# Designing a nanobody against the strands and loops of an RND transporter

This site on an RND transporter from Betaproteobacteria poses a mixed chemical problem. Its strands and loops expose nonpolar methionine, valine and proline side chains next to charged residues and polar backbone groups. A binder has to cover the greasy surface while finding partners for the polar groups that it takes out of water.

Target sequence: MKKSPMTALLLAAATTLAGAQPLIDGEVRKVDAAQNKITLKHGEIAHLDMPPMSMVFQVKDPALLAKVKAGDKVRFSVDRIDGVYTVTAIELAK

Starting nanobody (VHH): EVQLVESGGGLVQPGGSLRLSCAASRFTDGFPFMYWVRQAPGKGLEWVSEIDEDGDSTKYPDSVKGRFTISRDNAKNTLYLQMNSLRPEDTAVYYCAAQAELRRGGRYRFFFYRGQGTLVTVSS

Predicted complex (target, then binder):
Amino acid sequence: MKKSPMTALLLAAATTLAGAQPLIDGEVRKVDAAQNKITLKHGEIAHLDMPPMSMVFQVKDPALLAKVKAGDKVRFSVDRIDGVYTVTAIELAK
Amino acid sequence: EVQLVESGGGLVQPGGSLRLSCAASRFTDGFPFMYWVRQAPGKGLEWVSEIDEDGDSTKYPDSVKGRFTISRDNAKNTLYLQMNSLRPEDTAVYYCAAQAELRRGGRYRFFFYRGQGTLVTVSS
Repeated sequence: MKKSPMTALLLAAATTLAGAQPLIDGEVRKVDAAQNKITLKHGEIAHLDMPPMSMVFQVKDPALLAKVKAGDKVRFSVDRIDGVYTVTAIELAK
Repeated sequence: EVQLVESGGGLVQPGGSLRLSCAASRFTDGFPFMYWVRQAPGKGLEWVSEIDEDGDSTKYPDSVKGRFTISRDNAKNTLYLQMNSLRPEDTAVYYCAAQAELRRGGRYRFFFYRGQGTLVTVSS
């Protein structure tokens, strides 16, 4: 099986692609700018059928990592890009 | 390719114990996180536990805290869930899940995998 048999079954019910993707609540656990990745403890990601958990994400734009550090509460957007869960936007929250 | 195979499910009486195992394939550069998730009949997926790569951080929801223990043996690529003081509401299919670090095109990438599940039934 190729790399994403489980992902082919994870169809999100939310289909509003005309505007911004939903922002997910999260907390930054680790930032690795050298490898362009971030570890987030995140809330539910309904469009990817993922319950709250901690995961390592790739980041679409390395500049997004400059805005956050470990311990920060954030809101972020995520999608699967080429089979990889990728943060596409991130901002500090309270 | 990463494969996750769960075992150890079965029928147990309330108050009993079970130990679930999940054997992971060796074709990976690591598992930064491993998880147990479950799906009770007619319900959605519920996160049950997570453990980081070194086993230093374990997390549980209040519904299982103090009764369930996640552990991993990185030498055997095996994840465990010790379930004690089982209740009928713990009845579910239990899935092993993992984030795997794989090399693709000379780069490390992270992919999410879930096994096929093992049924746990808690009933008198």

All structures and binding effects described here are predicted by computation rather than measured. Residues are numbered sequentially along each chain, not by an antibody scheme. Each candidate makes one edit to the template, meaning the best design so far.

At the start, the binder's CDR1, CDR2 and the base of CDR3 gather around the target strand from Met53 to Val56. The rest of CDR3 reaches toward target Lys37 and the stretch from Gly83 to Tyr85.

## The strand around target Ser54 and Val56

Q99N, which shortens an amide side chain at the base of CDR3, is predicted to improve binding. Like the glutamine, Asn99 lies against target Met55 and Val56 and hydrogen-bonds to the Val56 backbone. The difference appears further along the loop, where binder Phe110 gains a backbone-to-backbone hydrogen bond with target Tyr85. The shorter side chain may let CDR3 settle closer to the target. This candidate becomes the template.

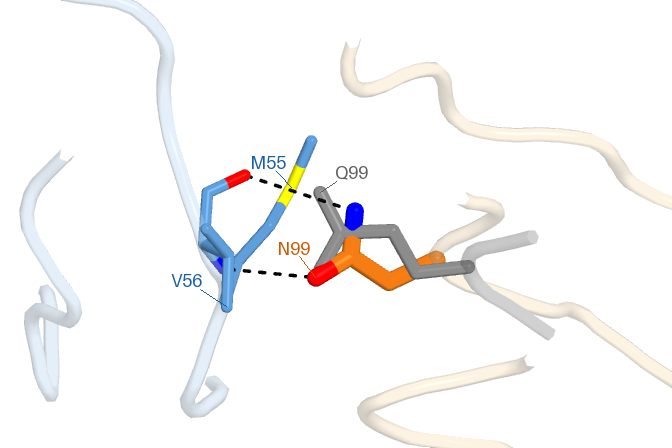
Q99N beside target Met55 and Val56, with the old side chain in gray, the new one in orange and target residues in blue. Throughout, dashed lines are the polar contacts of just the one model drawn; only those that persist from model to model count as bonds in the text.

In CDR1, F33V is predicted to destabilize the complex. The phenylalanine ring spans target Thr39, Ser54, Met55 and Val56, whereas valine makes no lasting contact with the target. Binder Pro32 also loses Val56, and binder Glu50 loses its hydrogen bonds to target Ser54. Valine is nonpolar but apparently too short for this patch, so Phe33 stays.

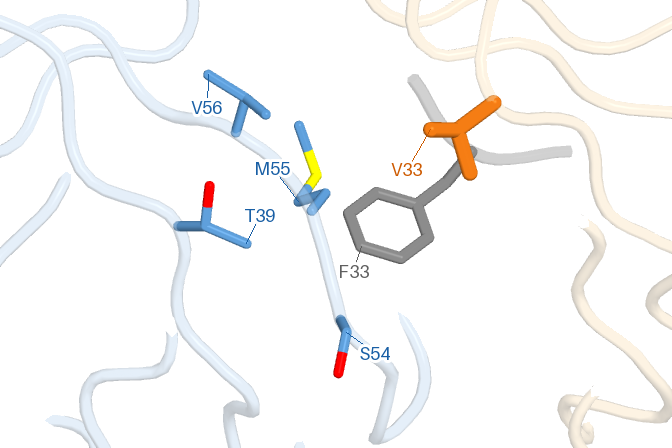
F33V with target Thr39, Ser54, Met55 and Val56.

N99E puts an acid at the base of CDR3 and is predicted to be strongly deleterious. The template's asparagine sits against target Met55 and Val56, but the candidate cannot be placed reliably, so its contacts are unknown. One plausible cause is the cost of burying a charge beside nonpolar side chains.

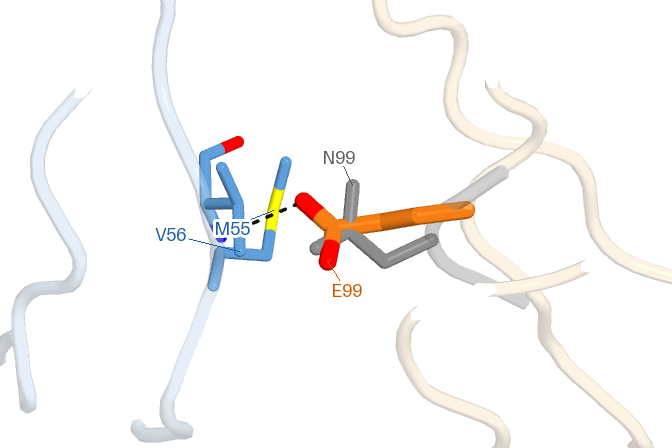
N99E with target Met55 and Val56.

With N99S, a small hydroxyl side chain takes the same position, and the candidate ranks far lower than the template. Again no trustworthy arrangement of the complex emerges. Serine is uncharged, so charge cannot be the only constraint here. It may be too short to reach the target's Val56 backbone while also touching Met55. Asn99 is retained.

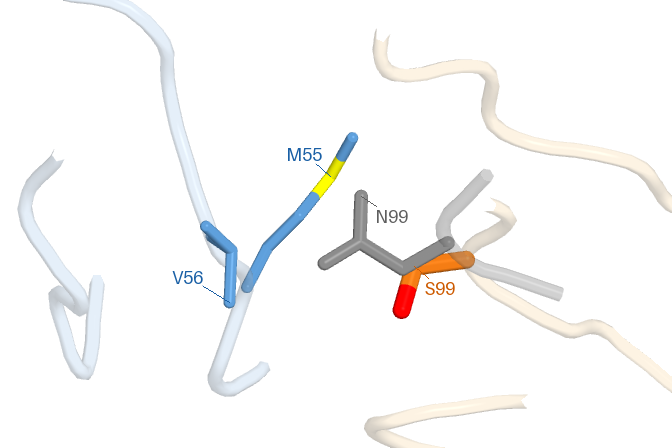
N99S with target Met55 and Val56.

E50Y, an exchange of acid for aromatic ring in CDR2, is predicted to impair binding severely. In the template, Glu50 rests against target Ser54 and hydrogen-bonds to its side chain and backbone. The tyrosine candidate has no dependable binding geometry to compare. The ring may crowd the strand as well as remove those bonds, and the template keeps Glu50.

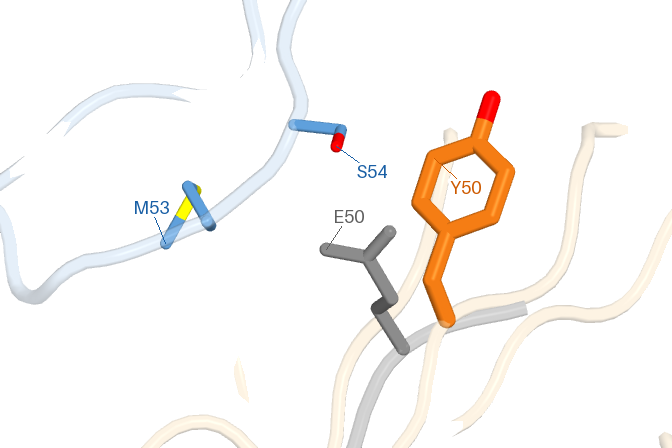
E50Y with target Met53 and Ser54.

## CDR3 between target Lys37 and Tyr85

F110L trades a CDR3 ring for a branched aliphatic side chain and ranks lower. Phe110 contacts target Lys37, Val56 and Gln58, and its backbone pairs with that of Tyr85. Leucine keeps Lys37 and Val56 but gives up Gln58 and the backbone bond, while binder Pro32 and Phe33 lose some of their contact with the target. Binder Glu101 gains a salt bridge to Lys37 and binder Trp47 meets target Met53, but these gains seem insufficient. The edit is dropped.

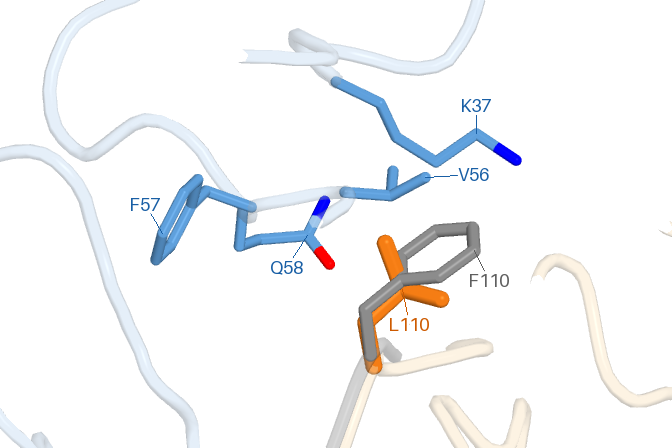
F110L with target Lys37, Val56, Phe57 and Gln58.

Proline at that position, F110P, is predicted to be neutral. Proline has no backbone NH, and the hydrogen bond to target Tyr85 disappears, as do the bonds from binder Glu50 to target Ser54. In return, Pro110 adds target Phe57 and Val84 to the contacts with Lys37, Val56 and Gln58, and binder Glu101 pairs with Lys37. Broader packing may offset the lost hydrogen bonds. With no net gain, the template is unchanged.

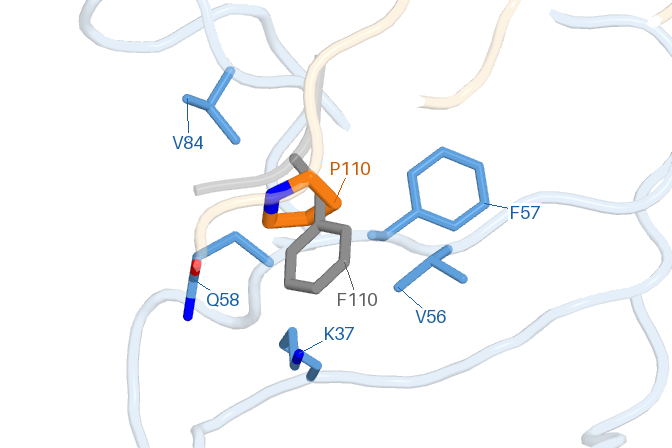
F110P with target Lys37, Val56, Phe57, Gln58 and Val84.

One residue earlier in CDR3, R109L is predicted to stabilize the complex. Arginine lies against target Gln58 and Val84 without forming a salt bridge, and leucine touches only Val84, so no added contact explains the result. Leucine may simply cover the valine without the cost of partly desolvating a charge. Leu109 joins Asn99 in the template.

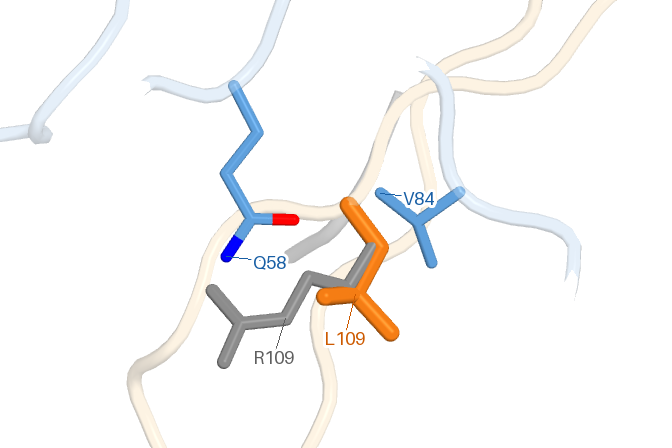
R109L with target Gln58 and Val84.

F111T replaces another CDR3 ring with a small polar side chain and is predicted to be deleterious. Phe111 covers target Gly83 and Val84. Threonine instead hydrogen-bonds to the Gly83 backbone, and binder Phe110 loses contact with target Gln58. In this template the new bond appears to be worth less than the lost packing, and Phe111 remains.

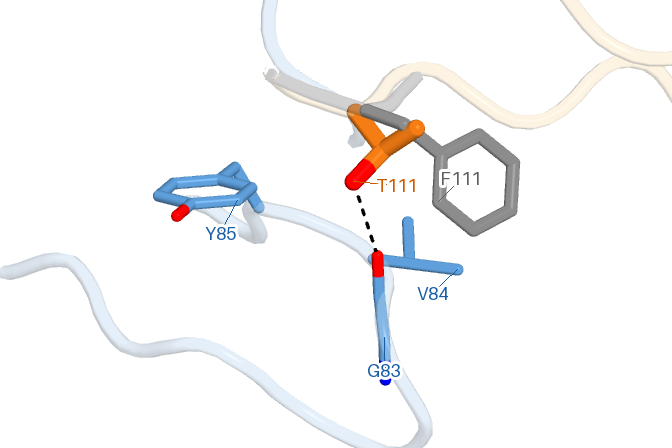
F111T with target Gly83, Val84 and Tyr85.

The candidate carrying F110M, a flexible thioether in place of the ring, ranks higher. In the current template, Phe110 touches target Lys37, Val56, Phe57 and Gln58. Methionine keeps all but Gln58 and preserves the backbone bond to Tyr85. Target Lys37 gains a salt bridge from binder Glu101 and a hydrogen bond to the backbone of binder Tyr108. In the framework, Leu45 replaces Trp47 against target Pro51, while in CDR1, Pro32 slips from target Val56 and Phe33 from target Ser54.

An unbranched chain may fill this space while letting the surrounding loop adjust. The salt bridge alone is an unlikely explanation, since it also forms with leucine and proline. Met110 is carried forward.

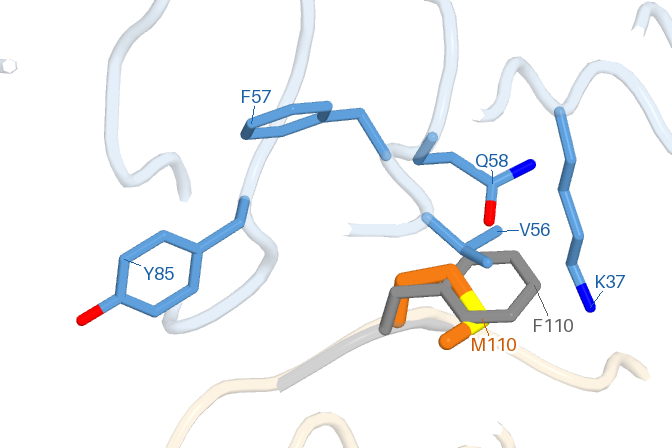
F110M with target Lys37, Val56, Phe57, Gln58 and Tyr85.

L109D brings a negative charge into CDR3 and is predicted to impair binding. Leu109 now reaches both target Gln58 and Val84, but aspartate keeps only Val84. Further away, binder Phe33 loses target Thr39 and Val56, and binder Tyr35 loses its packing against target Ser54. Leucine has been preferred to both a positive and a negative residue, which suggests that this position suits a nonpolar side chain. It stays in the template.

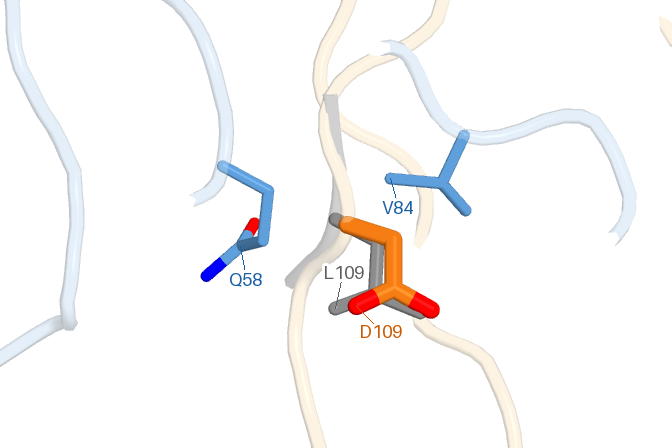
L109D with target Gln58 and Val84.

## Target Val56 and the Gly83 loop

N99W places a bulky indole at the base of CDR3 and is predicted to destabilize the complex greatly. Asn99 fits against target Met55 and Val56 and bonds to the Val56 backbone, whereas the tryptophan candidate yields no credible placement. Crowding is a reasonable guess. Together with the glutamate and serine results, this points to a need for a neutral amide of moderate size, and Asn99 is kept.

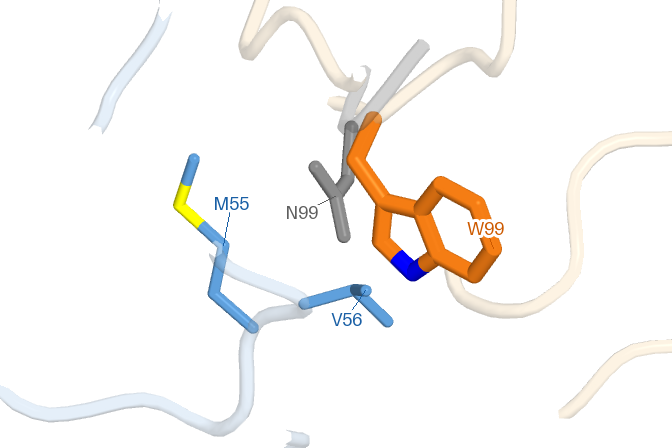
N99W with target Met55 and Val56.

F111T, now made in the template containing Met110, ranks about level with it. As before, threonine exchanges the ring's contacts with target Gly83 and Val84 for a hydrogen bond to the Gly83 backbone. This time the backbone of binder Met110 gains a hydrogen bond to target Gln58, where Phe110 had lost a contact. That difference may explain the milder outcome, and it suggests that an edit's cost depends on its neighbors. The edit is not adopted.

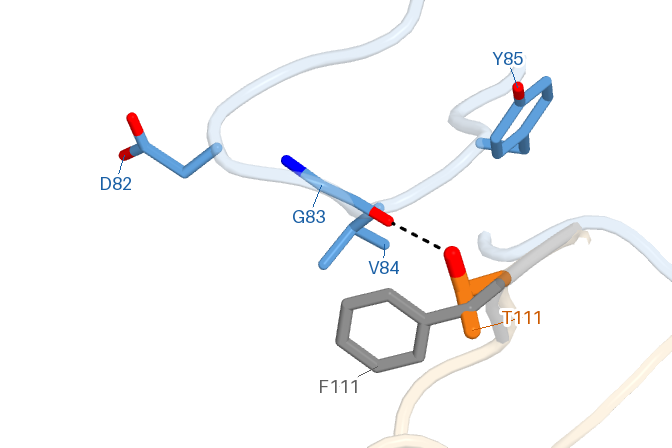
F111T with target Asp82, Gly83, Val84 and Tyr85.

The CDR1 edit P32Y is predicted to be deleterious. Pro32 only grazes target Val56, while tyrosine rests against it and binder Phe33 regains target Ser54. These added contacts do not explain the outcome. Proline's rigidity may help to shape CDR1, and the template keeps it.

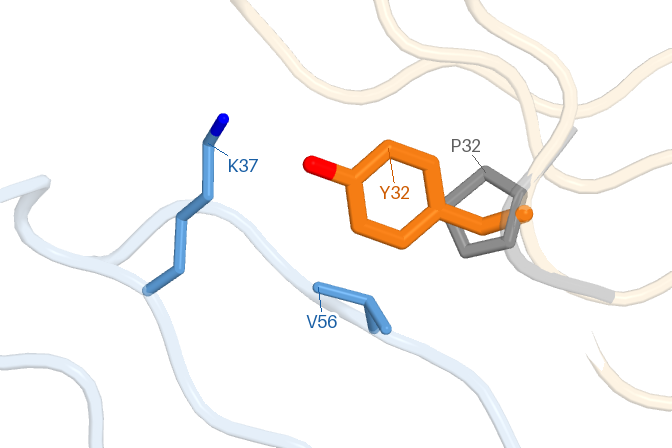
P32Y with target Lys37 and Val56.

## Around target Lys37

M110Y returns a ring to this CDR3 position, now with a hydroxyl, and ranks lower. Tyrosine hydrogen-bonds to target Lys37 and keeps methionine's contacts with Lys37 and Val56 and its backbone bond to Tyr85, but it loses Phe57. Binder Tyr108 loses its own bond to Lys37, and binder Leu109 leaves target Gln58. Binder Pro32, Phe33 and Trp47 recover earlier contacts as Leu45 leaves target Pro51.

The new hydrogen bond thus seems only to replace an existing one. Both tyrosine and leucine at binder position 110 miss target Phe57, which methionine and proline reach, so that contact may matter. Met110 stays.

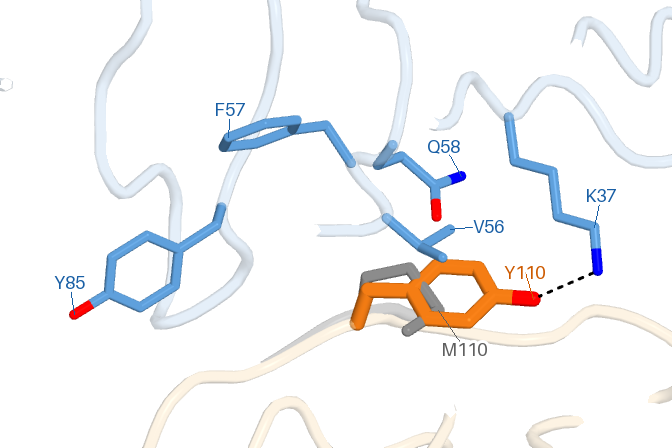
M110Y with target Lys37, Val56, Phe57, Gln58 and Tyr85.

Y108N swaps a CDR3 ring for a small amide and is predicted to leave binding essentially unchanged. Either residue hydrogen-bonds to target Lys37 through its backbone, which probably explains why the ring is dispensable. The template retains Tyr108.

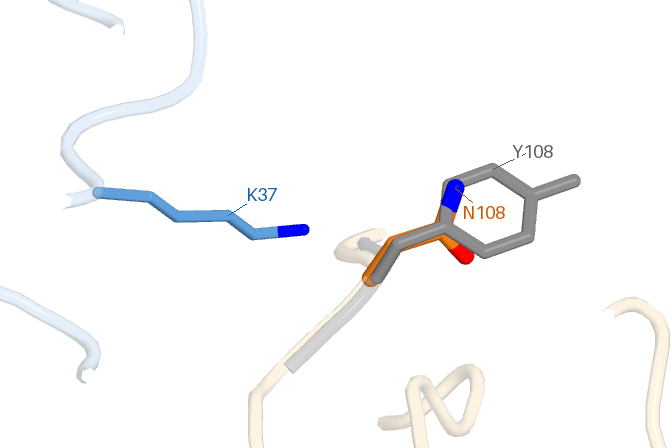
Y108N with target Lys37.

The longer amide of Y108Q is also predicted to be neutral. The backbone bond to target Lys37 persists. Binder Pro32, Phe33 and Trp47 pick up contacts with target Val56, Ser54 and Pro51, respectively, without a clear benefit, and the edit is not carried forward.

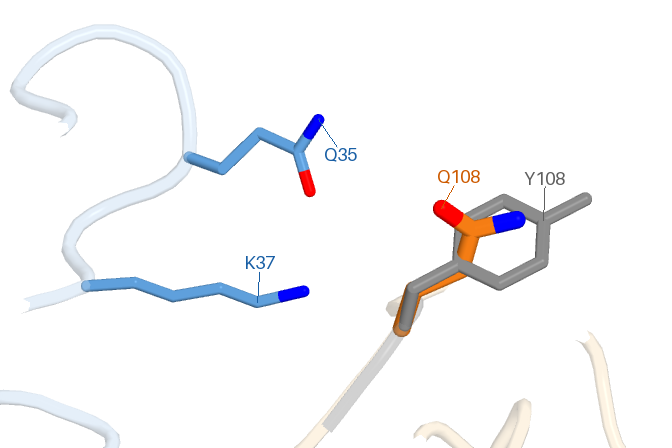
Y108Q with target Gln35 and Lys37.

## The interface as a whole

The best design combines Q99N, R109L and F110M. It ranks far higher than the starting nanobody, and its interface is predicted with confidence.

Final sequence: EVQLVESGGGLVQPGGSLRLSCAASRFTDGFPFMYWVRQAPGKGLEWVSEIDEDGDSTKYPDSVKGRFTISRDNAKNTLYLQMNSLRPEDTAVYYCAANAELRRGGRYLMFFYRGQGTLVTVSS

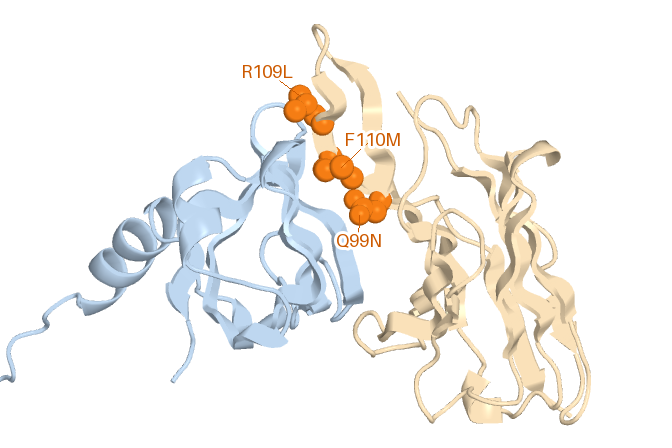
The final complex, with the target in pale blue, the binder in pale orange and the side chains that differ from the start as orange spheres.

The predictions favor a binder that covers the target strand from Met53 to Val56 and hydrogen-bonds to its backbone. That means a neutral amide at binder position 99, preferably asparagine, and a large nonpolar side chain such as Phe33, with Pro32 beside it. Binder Glu50 is strongly preferred to tyrosine, although it makes no direct contact in the final model. In CDR3, the favored residues are nonpolar Leu109 over target Val84 and flexible Met110, which reaches target Phe57 and pairs with the Tyr85 backbone. Phe111 is the safer choice across templates, while position 108 binds through its backbone and accepts either amide.

Other contacts in the final model are untested by edits. Binder Tyr35 bonds to the target's Ser54 backbone, and binder Phe112 lies among target Met50, Met53, Met55 and Tyr85. Binder Glu101 and Arg114 form salt bridges with target Lys37 and Asp49, respectively, while binder Lys59 sits near target Arg29, a possible source of repulsion.

On the binder, the predictions argue against an acidic, very small or bulky residue at 99, a charge at 109, valine at 33, tyrosine at 32 or 50, and leucine or tyrosine at 110. They also suggest that an extra hydrogen bond is worth little here when it displaces existing packing.